Engineer: How does a binder grip a surface where carboxylates, which are costly to take out of water, lie among nonpolar and aromatic side chains? That is the problem on this archaeal thioredoxin-like fold domain-containing protein.

The target sequence is: MKIQLFTQRECAKCPPAKEIVNQLNTEHGIDMVEFDVETVDGMAEAAYYGILSTPSVVLVDGVGDEIISWRGVSPDKAKIVSLLRENQ

The starting nanobody is: QVQLQESGGGLVQPGGSLRLSCAASGSISSLWRTGWYRQPPGKQREWVATIFSAGGTNYADSVKGRFAISRDNAKNTVYLQMNDLKPEDTAVYYCNARGSRRRSWGQGTQVTVSS

Here is the predicted structure of the unmutated complex.
């Protein structure tokens, strides 16, 4: 599983989402990648997952398919931890 | 439809290096994102590295600093340089290319890291 975090510059709601994703990476070892939607590559990734607002988080499986997402809001940390344990 | 073929796998000692290649039958230019995935024995396929159309790269934490992904657009080929190989890197390595709506997988190449 991998966390895909979509953000942009001047995003007041993004810092709390970044903190949650960083905690998940450091405390649970889940890989994470942050995409700045104002970049070419970040916009392309956002388009692929249908991201229309920031912050957004997409949790993907080992082959890049969406498991669950939070769109325009911070992710639910406990739900991601629960899903990590179910995929042991 | 793009077809992908991996090569460069083999048997290597711990601490050794390999370079994997992923040759595409069509253009892998700015319309595709290319990545490497691996499936360790008895485990699910896991993400290793991605190279994006604009040249940005990302890596799984387990391979950062040891693996490098690159692309040669003229040859329609993506590479994975694997250094400081460990037994835990033993897996079938798969190349993946993604466009806006669909993706292609290669058939895989075996990498075995053993004394």
């Amino acid at each position: 599983m991998k966390i895909q975090l979509f953000t942009q510059r001047e995003c007041a709601k993004c810092p709390p989402a970044k903190e949650i994703v960083n905690q998940l990476n450091t405390e649970h070892g889940i890989d994470m990648v942050e995409f700045d939607v104002e970049t070419v590559d970040g916009m392309a990734e956002a388009a692929y997952y249908g991201i229309l607002s920031t912050p957004s988080v997409v949790l993907v499986d080992g082959v890049g398919d969406e498991i669950i997402s939070w769109r325009g809001v911070s992710p639910d940390k406990a739900k991601i931890v629960s899903l990590l344990r179910e995929n042991q | 439809q793009v077809q992908l073929q991996e090569s460069g796998g083999g048997l290597v000692q711990p601490g050794g290096s390999l370079r994997l290649s992923c040759a595409a039958s069509g253009s892998i230019s700015s319309l595709w994102r290319t990545g490497w995935y691996r499936q360790p024995p008895g485990k699910q396929r896991e993400w290793v590295a991605t190279i994006f159309s604009a040249g940005g790269t990302n890596y799984a934490d387990s391979v950062k600093g040891r693996f490098a992904i690159s692309r040669d657009n003229a040859k329609n080929t993506v590479y994975l340089q694997m250094n400081d190989l460990k037994p835990e890197d033993t897996a079938v390595y798969y190349c993946n290319a993604r466009g806006s709506r669909r993706r292609s997988w290669g058939q895989g190449t075996q990498v075995t890291v053993s004394s």

Analyst: All structures and binding outcomes here are predictions, with no experiment behind them. Numbering runs sequentially along each chain, not by an antibody scheme. The target's site spans a helix from Asp41 to Tyr49, a strand from Val33 to Phe35, and a loop from Gly62 to Asp65.

Engineer: The first step is F52Y/A54S/S100I. In CDR2, Phe52 rests against target Phe35 and Asp41, while Ala54 touches target Val40 and has a backbone hydrogen bond to Asp41. Ser100 in CDR3 has no stable partner.

Analyst: This is predicted to strengthen binding greatly and becomes the parent sequence. Tyr52 hydrogen-bonds to target Glu45 and Ser54 to target Asp41, though binder Gly56 loses its backbone bond. The hydroxyls probably help satisfy the carboxylates, but no change is isolated.

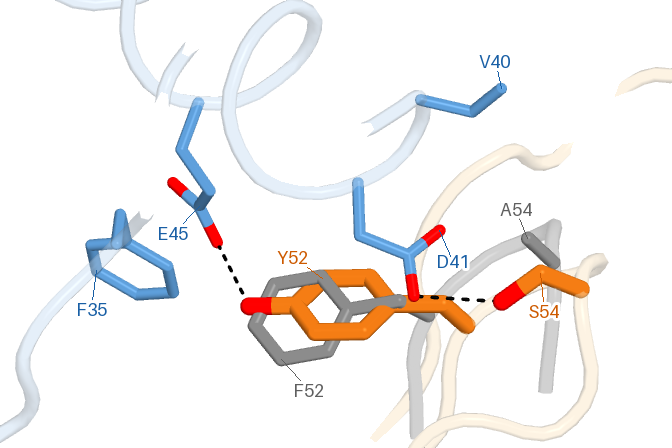
F52Y/A54S beside target Phe35, Val40, Asp41 and Glu45, with old side chains gray, new ones orange and target residues blue. Dashes in these pictures mark polar contacts in a single prediction; some don't hold up in repeat predictions, and the text doesn't count them.

Engineer: What about S54A/I100A/R103E? Ser54 bonds to target Asp41, Ile100 has no regular contact, and Arg103 in CDR3 engages the target's Asp65 and Val63 backbone.

Analyst: It is far inferior by the score, and no reliable complex emerges. Removing a donor and placing an acid near target Asp65 may both hurt.

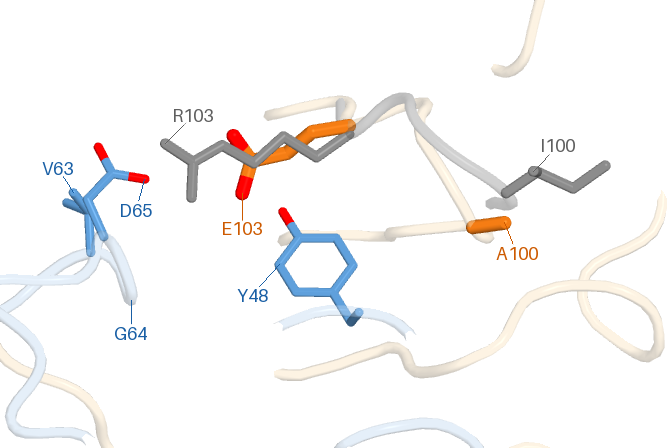
R103E/I100A laid onto the parent's pose, near target Tyr48, Val63, Gly64 and Asp65.

Engineer: In G56R/R102G, Gly56 of CDR2 only grazes target Asp41, and Arg102 of CDR3 has no lasting contact.

Analyst: The pair is computed to be favorable and is carried forward. Arg56 hydrogen-bonds to the target's Glu34 backbone and lies against Phe35 and Asp41, while binder Gly102 stays unengaged. Arginine's reach and charge plausibly suit this acidic surface.

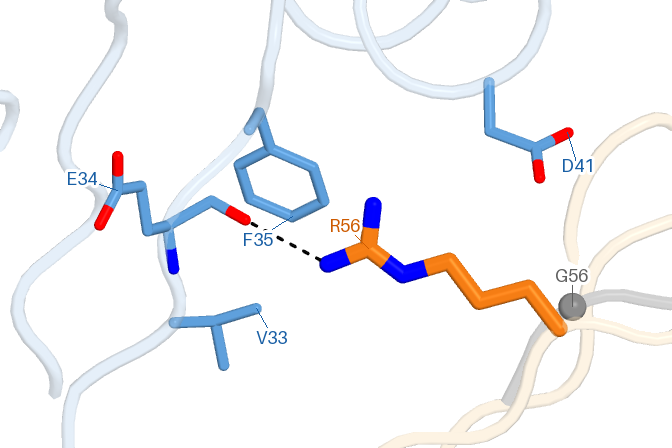
G56R with target Val33, Glu34, Phe35 and Asp41.

Engineer: Y52W/S54N/N58T lies wholly in CDR2. Tyr52 contacts target Phe35, Asp41 and Glu45, Ser54 bonds to target Asp41, and Asn58 leans on target Val33.

Analyst: That is predicted to weaken binding sharply, leaving the pose uncertain. Tryptophan may be too bulky, though either other change could be responsible.

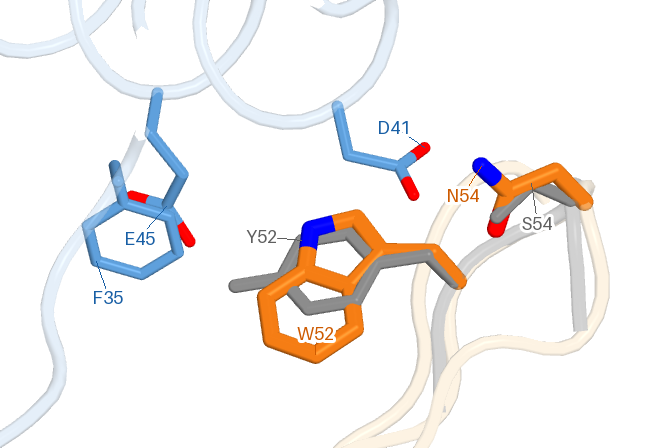
Y52W/S54N laid onto the parent's pose, near target Phe35, Asp41 and Glu45.

Engineer: And S54N/N58V, at those same contacts with target Asp41 and Val33?

Analyst: It is computed to be strongly unfavorable. Asn54 still bonds to target Asp41, and Val58 still meets target Val33. Binder Arg56 gains a salt bridge to target Asp41 but leaves Phe35, while binder Trp32 loses its packing and Arg98 its salt bridge with target Glu45. The changes may displace their neighbors.

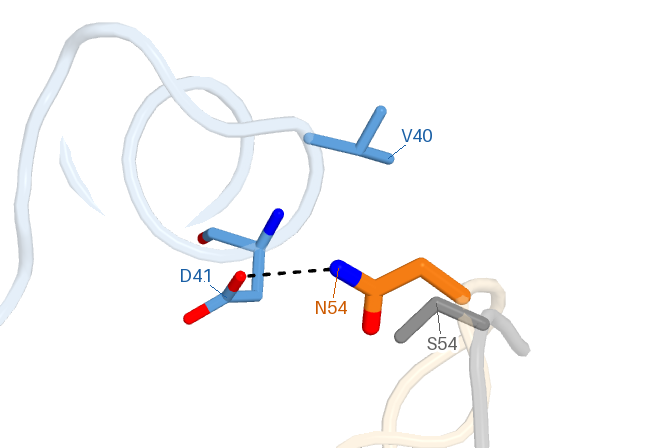
S54N with target Val40 and Asp41.

Engineer: R33Y/Y52H/R103K involves two partners of target Glu45, the salt-bridging Arg33 of CDR1 and Tyr52, plus Arg103 at the target's loop.

Analyst: By the score it is much inferior, with no dependable pose. Disturbing both Glu45 partners is a plausible cause, and lysine may not reproduce arginine's hydrogen bonding.

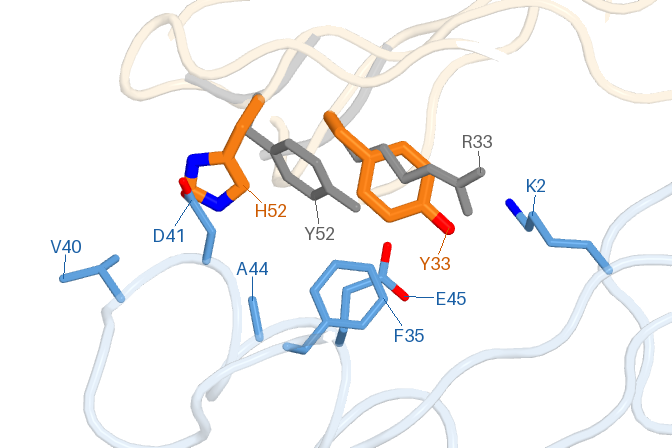
Y52H/R33Y laid onto the parent's pose, near target Lys2, Phe35, Asp41 and Glu45.

Engineer: How does S54G/R56D/R103P fare? The old residues bond to the target's Asp41, Glu34 backbone and loop, respectively.

Analyst: It is predicted to weaken binding greatly, and the binder cannot be placed with confidence. Trading away two positive charges and adding a negative one probably suits this site poorly.

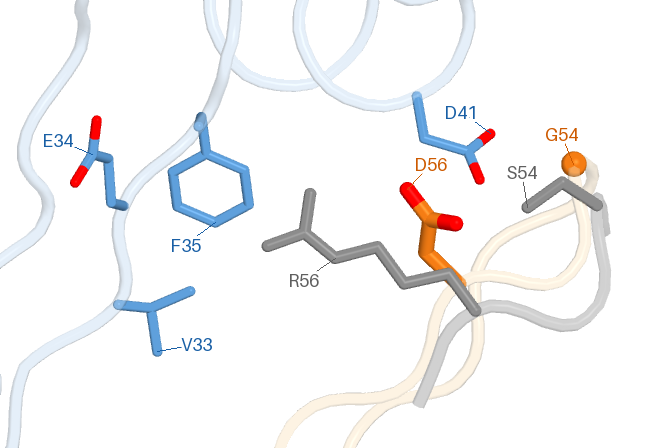
R56D/S54G with target Val33, Glu34, Phe35 and Asp41.

Engineer: Take W32Y/T34M/G99W. Trp32 in CDR1 covers target Ala44, Glu45 and Tyr48. Binder Thr34 and Gly99 make no consistent contact.

Analyst: This step is superior by the score and becomes the parent sequence. Tyr32 keeps the packing and adds a hydrogen bond to target Glu45. Met34 stays unengaged, Trp99 brushes target Tyr48, and Ile100 now settles on target Ala44 and Ala47. Either the bond or the added packing could explain the gain.

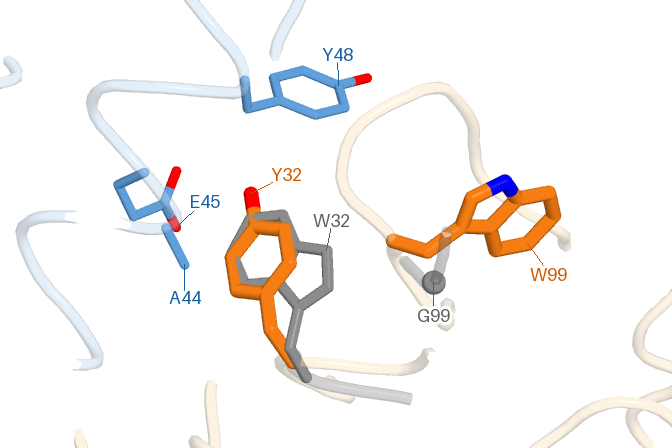
W32Y/G99W with target Ala44, Glu45 and Tyr48.

Engineer: What of Y32F/S53M/S54A? Tyr32 bonds to target Glu45, and at target Asp41, binder Ser53 makes a glancing contact and Ser54 a hydrogen bond.

Analyst: It is computed to be unfavorable. Phe32 preserves the packing without the bond, and Met53 and Ala54 only skim target Asp41. This suggests that at least one lost hydroxyl matters.

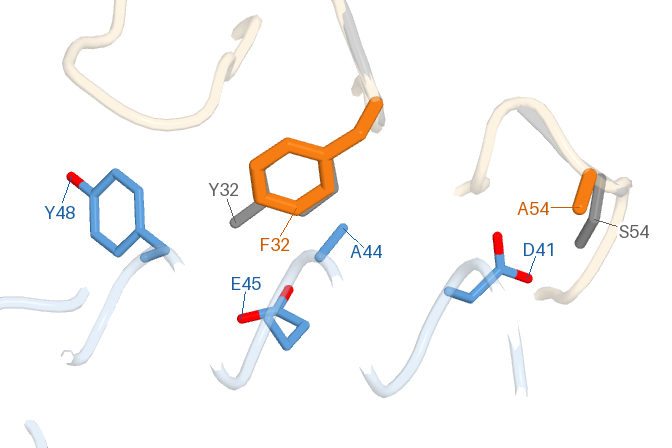
Y32F/S54A with target Asp41, Ala44, Glu45 and Tyr48.

Engineer: In N58S/G102D, Asn58 sits against target Val33, and Gly102 just reaches target Tyr48.

Analyst: The pair is predicted to weaken binding. Ser58 and Asp102 keep the same contacts, so these do not explain it.

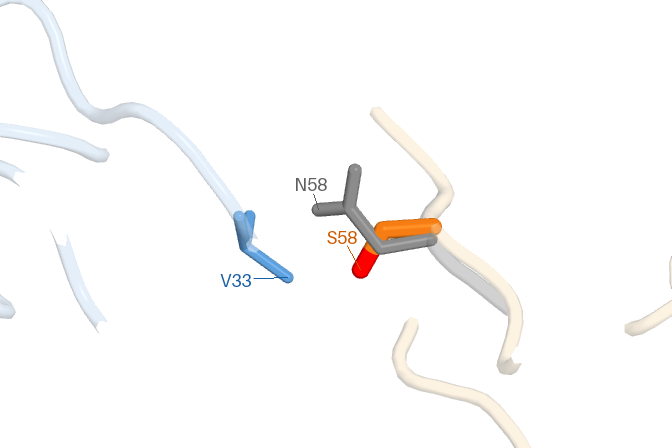
N58S with target Val33.

Engineer: Y32L/R56V replaces Tyr32 on the target's helix and Arg56 on its strand. What follows?

Analyst: The variant is far inferior by the score. Leu32 hardly reaches target Ala44, and Val56 hardly reaches target Asp41. Binder Ile100 loses its packing, and Arg98 its bond to target Tyr49. These shorter, nonpolar side chains probably cannot span the gap, and neither can hydrogen-bond.

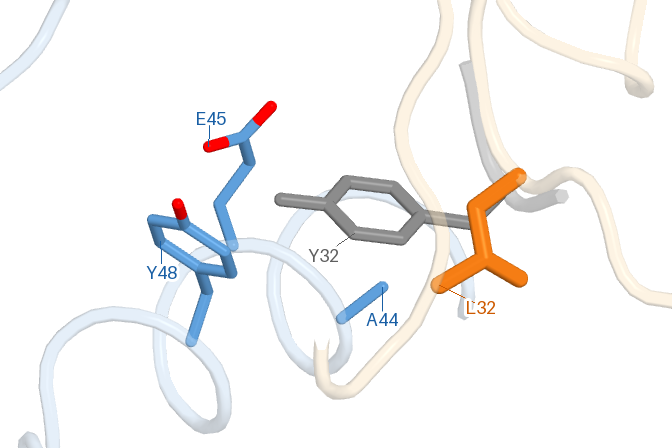
Y32L with target Ala44, Glu45 and Tyr48.

Engineer: And R56S/I100A/R103E? Arg56 holds target Glu34 and Phe35, Ile100 covers target Ala44 and Ala47, and Arg103 pairs with target Asp65.

Analyst: That is computed to be unfavorable. Ser56 finds a hydrogen bond to target Asp41, but Ala100 merely grazes target Tyr48, and Glu103 sits near target Asp65. Repulsion and lost packing likely outweigh the new bond.

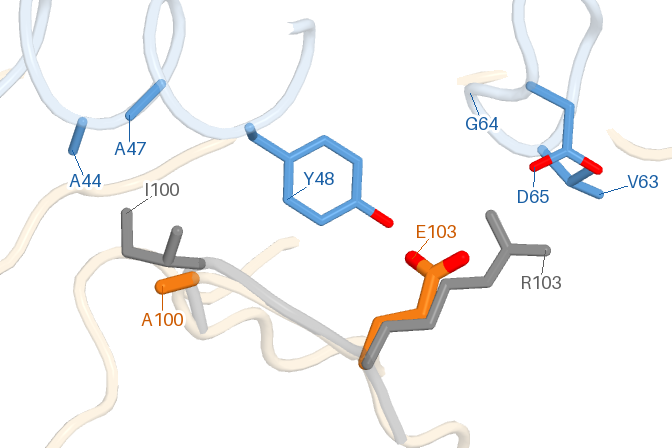
R103E/I100A with target Ala44, Ala47, Tyr48, Val63 and Asp65.

Engineer: Consider S53V/R56E/R98T. Ser53 brushes target Asp41, and Arg56 lies along the strand. Arg98 in CDR3 salt-bridges target Glu45, rests on Tyr48 and bonds to Tyr49.

Analyst: It is predicted to weaken binding substantially. Thr98 keeps only the contact with target Tyr48, Glu56 scarcely meets target Asp41, and Val53 has no regular partner. Losing both arginines' polar contacts is the likely cost.

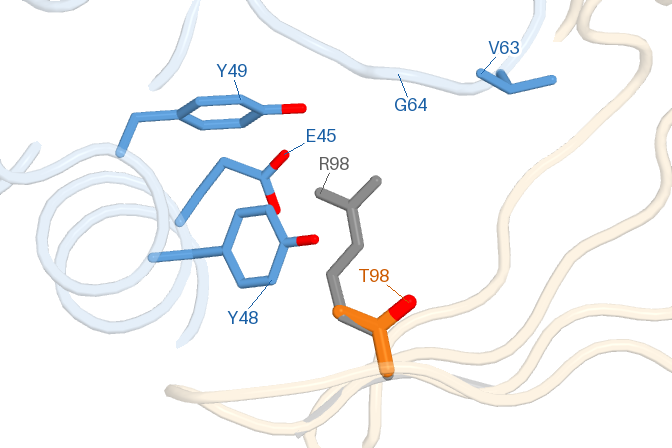
R98T with target Glu45, Tyr48, Tyr49, Val63 and Gly64.

Engineer: Y32Q/Y52E/S54A changes both tyrosines bonded to target Glu45 and the serine bonded to target Asp41.

Analyst: The step is computed to be highly unfavorable. Gln32 bonds to the target's Ala44 backbone, and binder Ser53 and the Ala54 backbone bond to target Asp41. However, target Glu45 loses two donors and has binder Glu52 close by, which probably costs more.

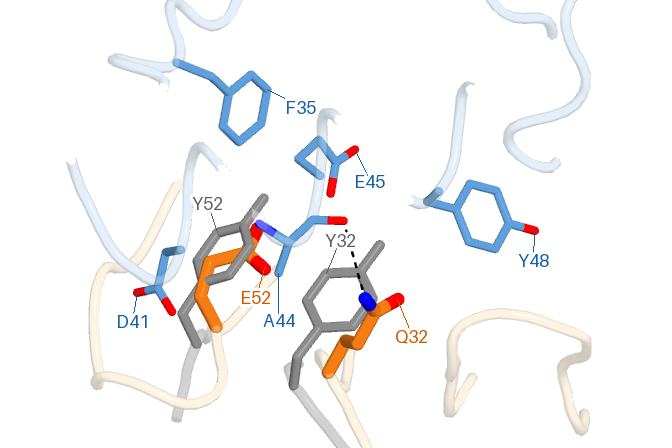
Y52E/Y32Q with target Phe35, Asp41, Ala44, Glu45 and Tyr48.

Engineer: What happens with Y32H/R56T/R103G, where the old residues contact the target's helix, strand and loop in turn?

Analyst: It is much inferior by the score. His32 retains only target Ala44, Thr56 bonds to target Asp41, and Gly103 lets go of the loop. Binder Arg33's salt bridge and Ile100's packing also disappear, suggesting a broadly loosened interface.

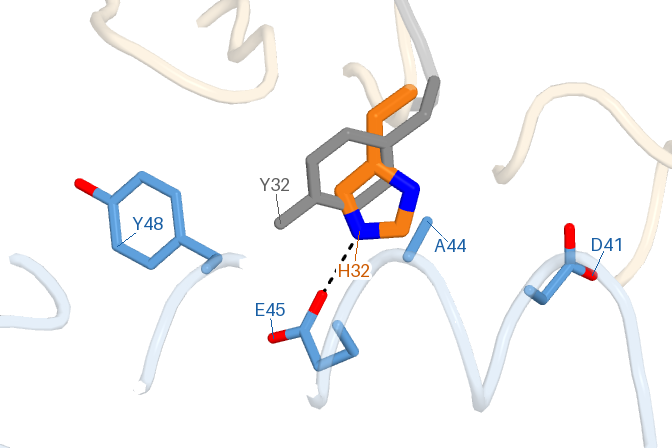
Y32H with target Asp41, Ala44, Glu45 and Tyr48.

Engineer: In Y32F/Y52I/R98L, all three old residues make polar contacts with target Glu45.

Analyst: This is predicted to weaken binding severely, and no trustworthy pose results. Nonpolar replacements would presumably leave that carboxylate short of partners.

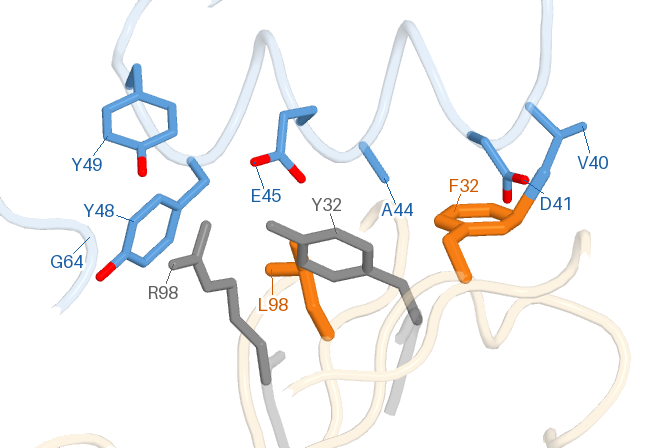
Y32F/R98L with target Asp41, Ala44, Glu45, Tyr48 and Tyr49.

Engineer: How about Y32W/R33S? Tyr32 hydrogen-bonds to target Glu45, and binder Arg33 salt-bridges it while lying near target Lys2.

Analyst: By the score it is inferior. Trp32 covers the helix without the hydrogen bond, Ser33 makes no stable contact, and binder Tyr52, Arg56 and Arg98 each lose an interaction. Any relief from the like charge of target Lys2 apparently fails to compensate.

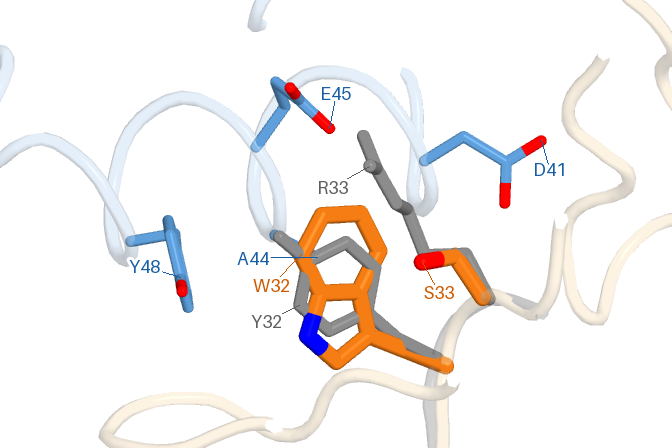
Y32W/R33S with target Asp41, Ala44, Glu45 and Tyr48.

Engineer: And I100S/R103E? Ile100 rests on target Ala44 and Ala47, while Arg103 holds target Val63 and Asp65.

Analyst: The pair is computed to be strongly unfavorable. Ser100 only skims target Tyr48, and Glu103 faces target Asp65. Binder Tyr32 also slips off target Tyr48, and Arg56 off target Phe35. Repulsion and lost packing probably both contribute, though the contacts do not clearly explain why this fares worse than R56S/I100A/R103E.

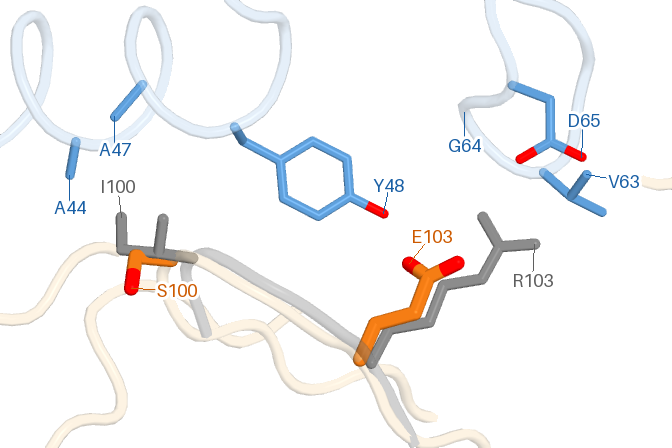
R103E/I100S with target Ala44, Ala47, Tyr48, Val63 and Asp65.

Engineer: Which design stands best overall?

Analyst: The one combining F52Y/A54S/S100I, G56R/R102G and W32Y/T34M/G99W. It is far superior to the start by the score, with a confidently predicted interface.

Its sequence is: QVQLQESGGGLVQPGGSLRLSCAASGSISSLYRMGWYRQPPGKQREWVATIYSSGRTNYADSVKGRFAISRDNAKNTVYLQMNDLKPEDTAVYYCNARWIRGRSWGQGTQVTVSS

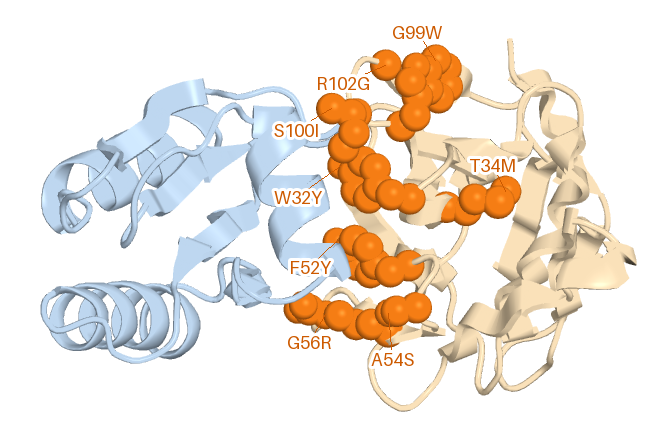
The whole final complex, with the target pale blue, the binder pale orange and side chains that differ from the start as orange spheres.

Engineer: So what does this target want from a binder?

Analyst: The predictions favor hydrogen-bond donors and positive charges around its acids. Target Glu45 is the hub, met by binder Tyr32, Tyr52, Arg33 and Arg98, with the tyrosines supplying both rings and hydroxyls. They also favor a small donor, Ser54, at target Asp41, the long Arg56 along the strand, and Arg103 at target Asp65.

For packing, they favor Ile100 on the helix alanines and Asn58 on target Val33. Framework Tyr37, Arg45 and Trp105 surround target Val63, and binder Trp47 covers target Lys2 and Val33, though no step varies these.

Because every step combines changes, individual preferences remain inferences. The predictions argue against acids at binder positions 52, 56 and 103, against shrinking 32 or 100, and against stripping donors from around target Asp41 and Glu45.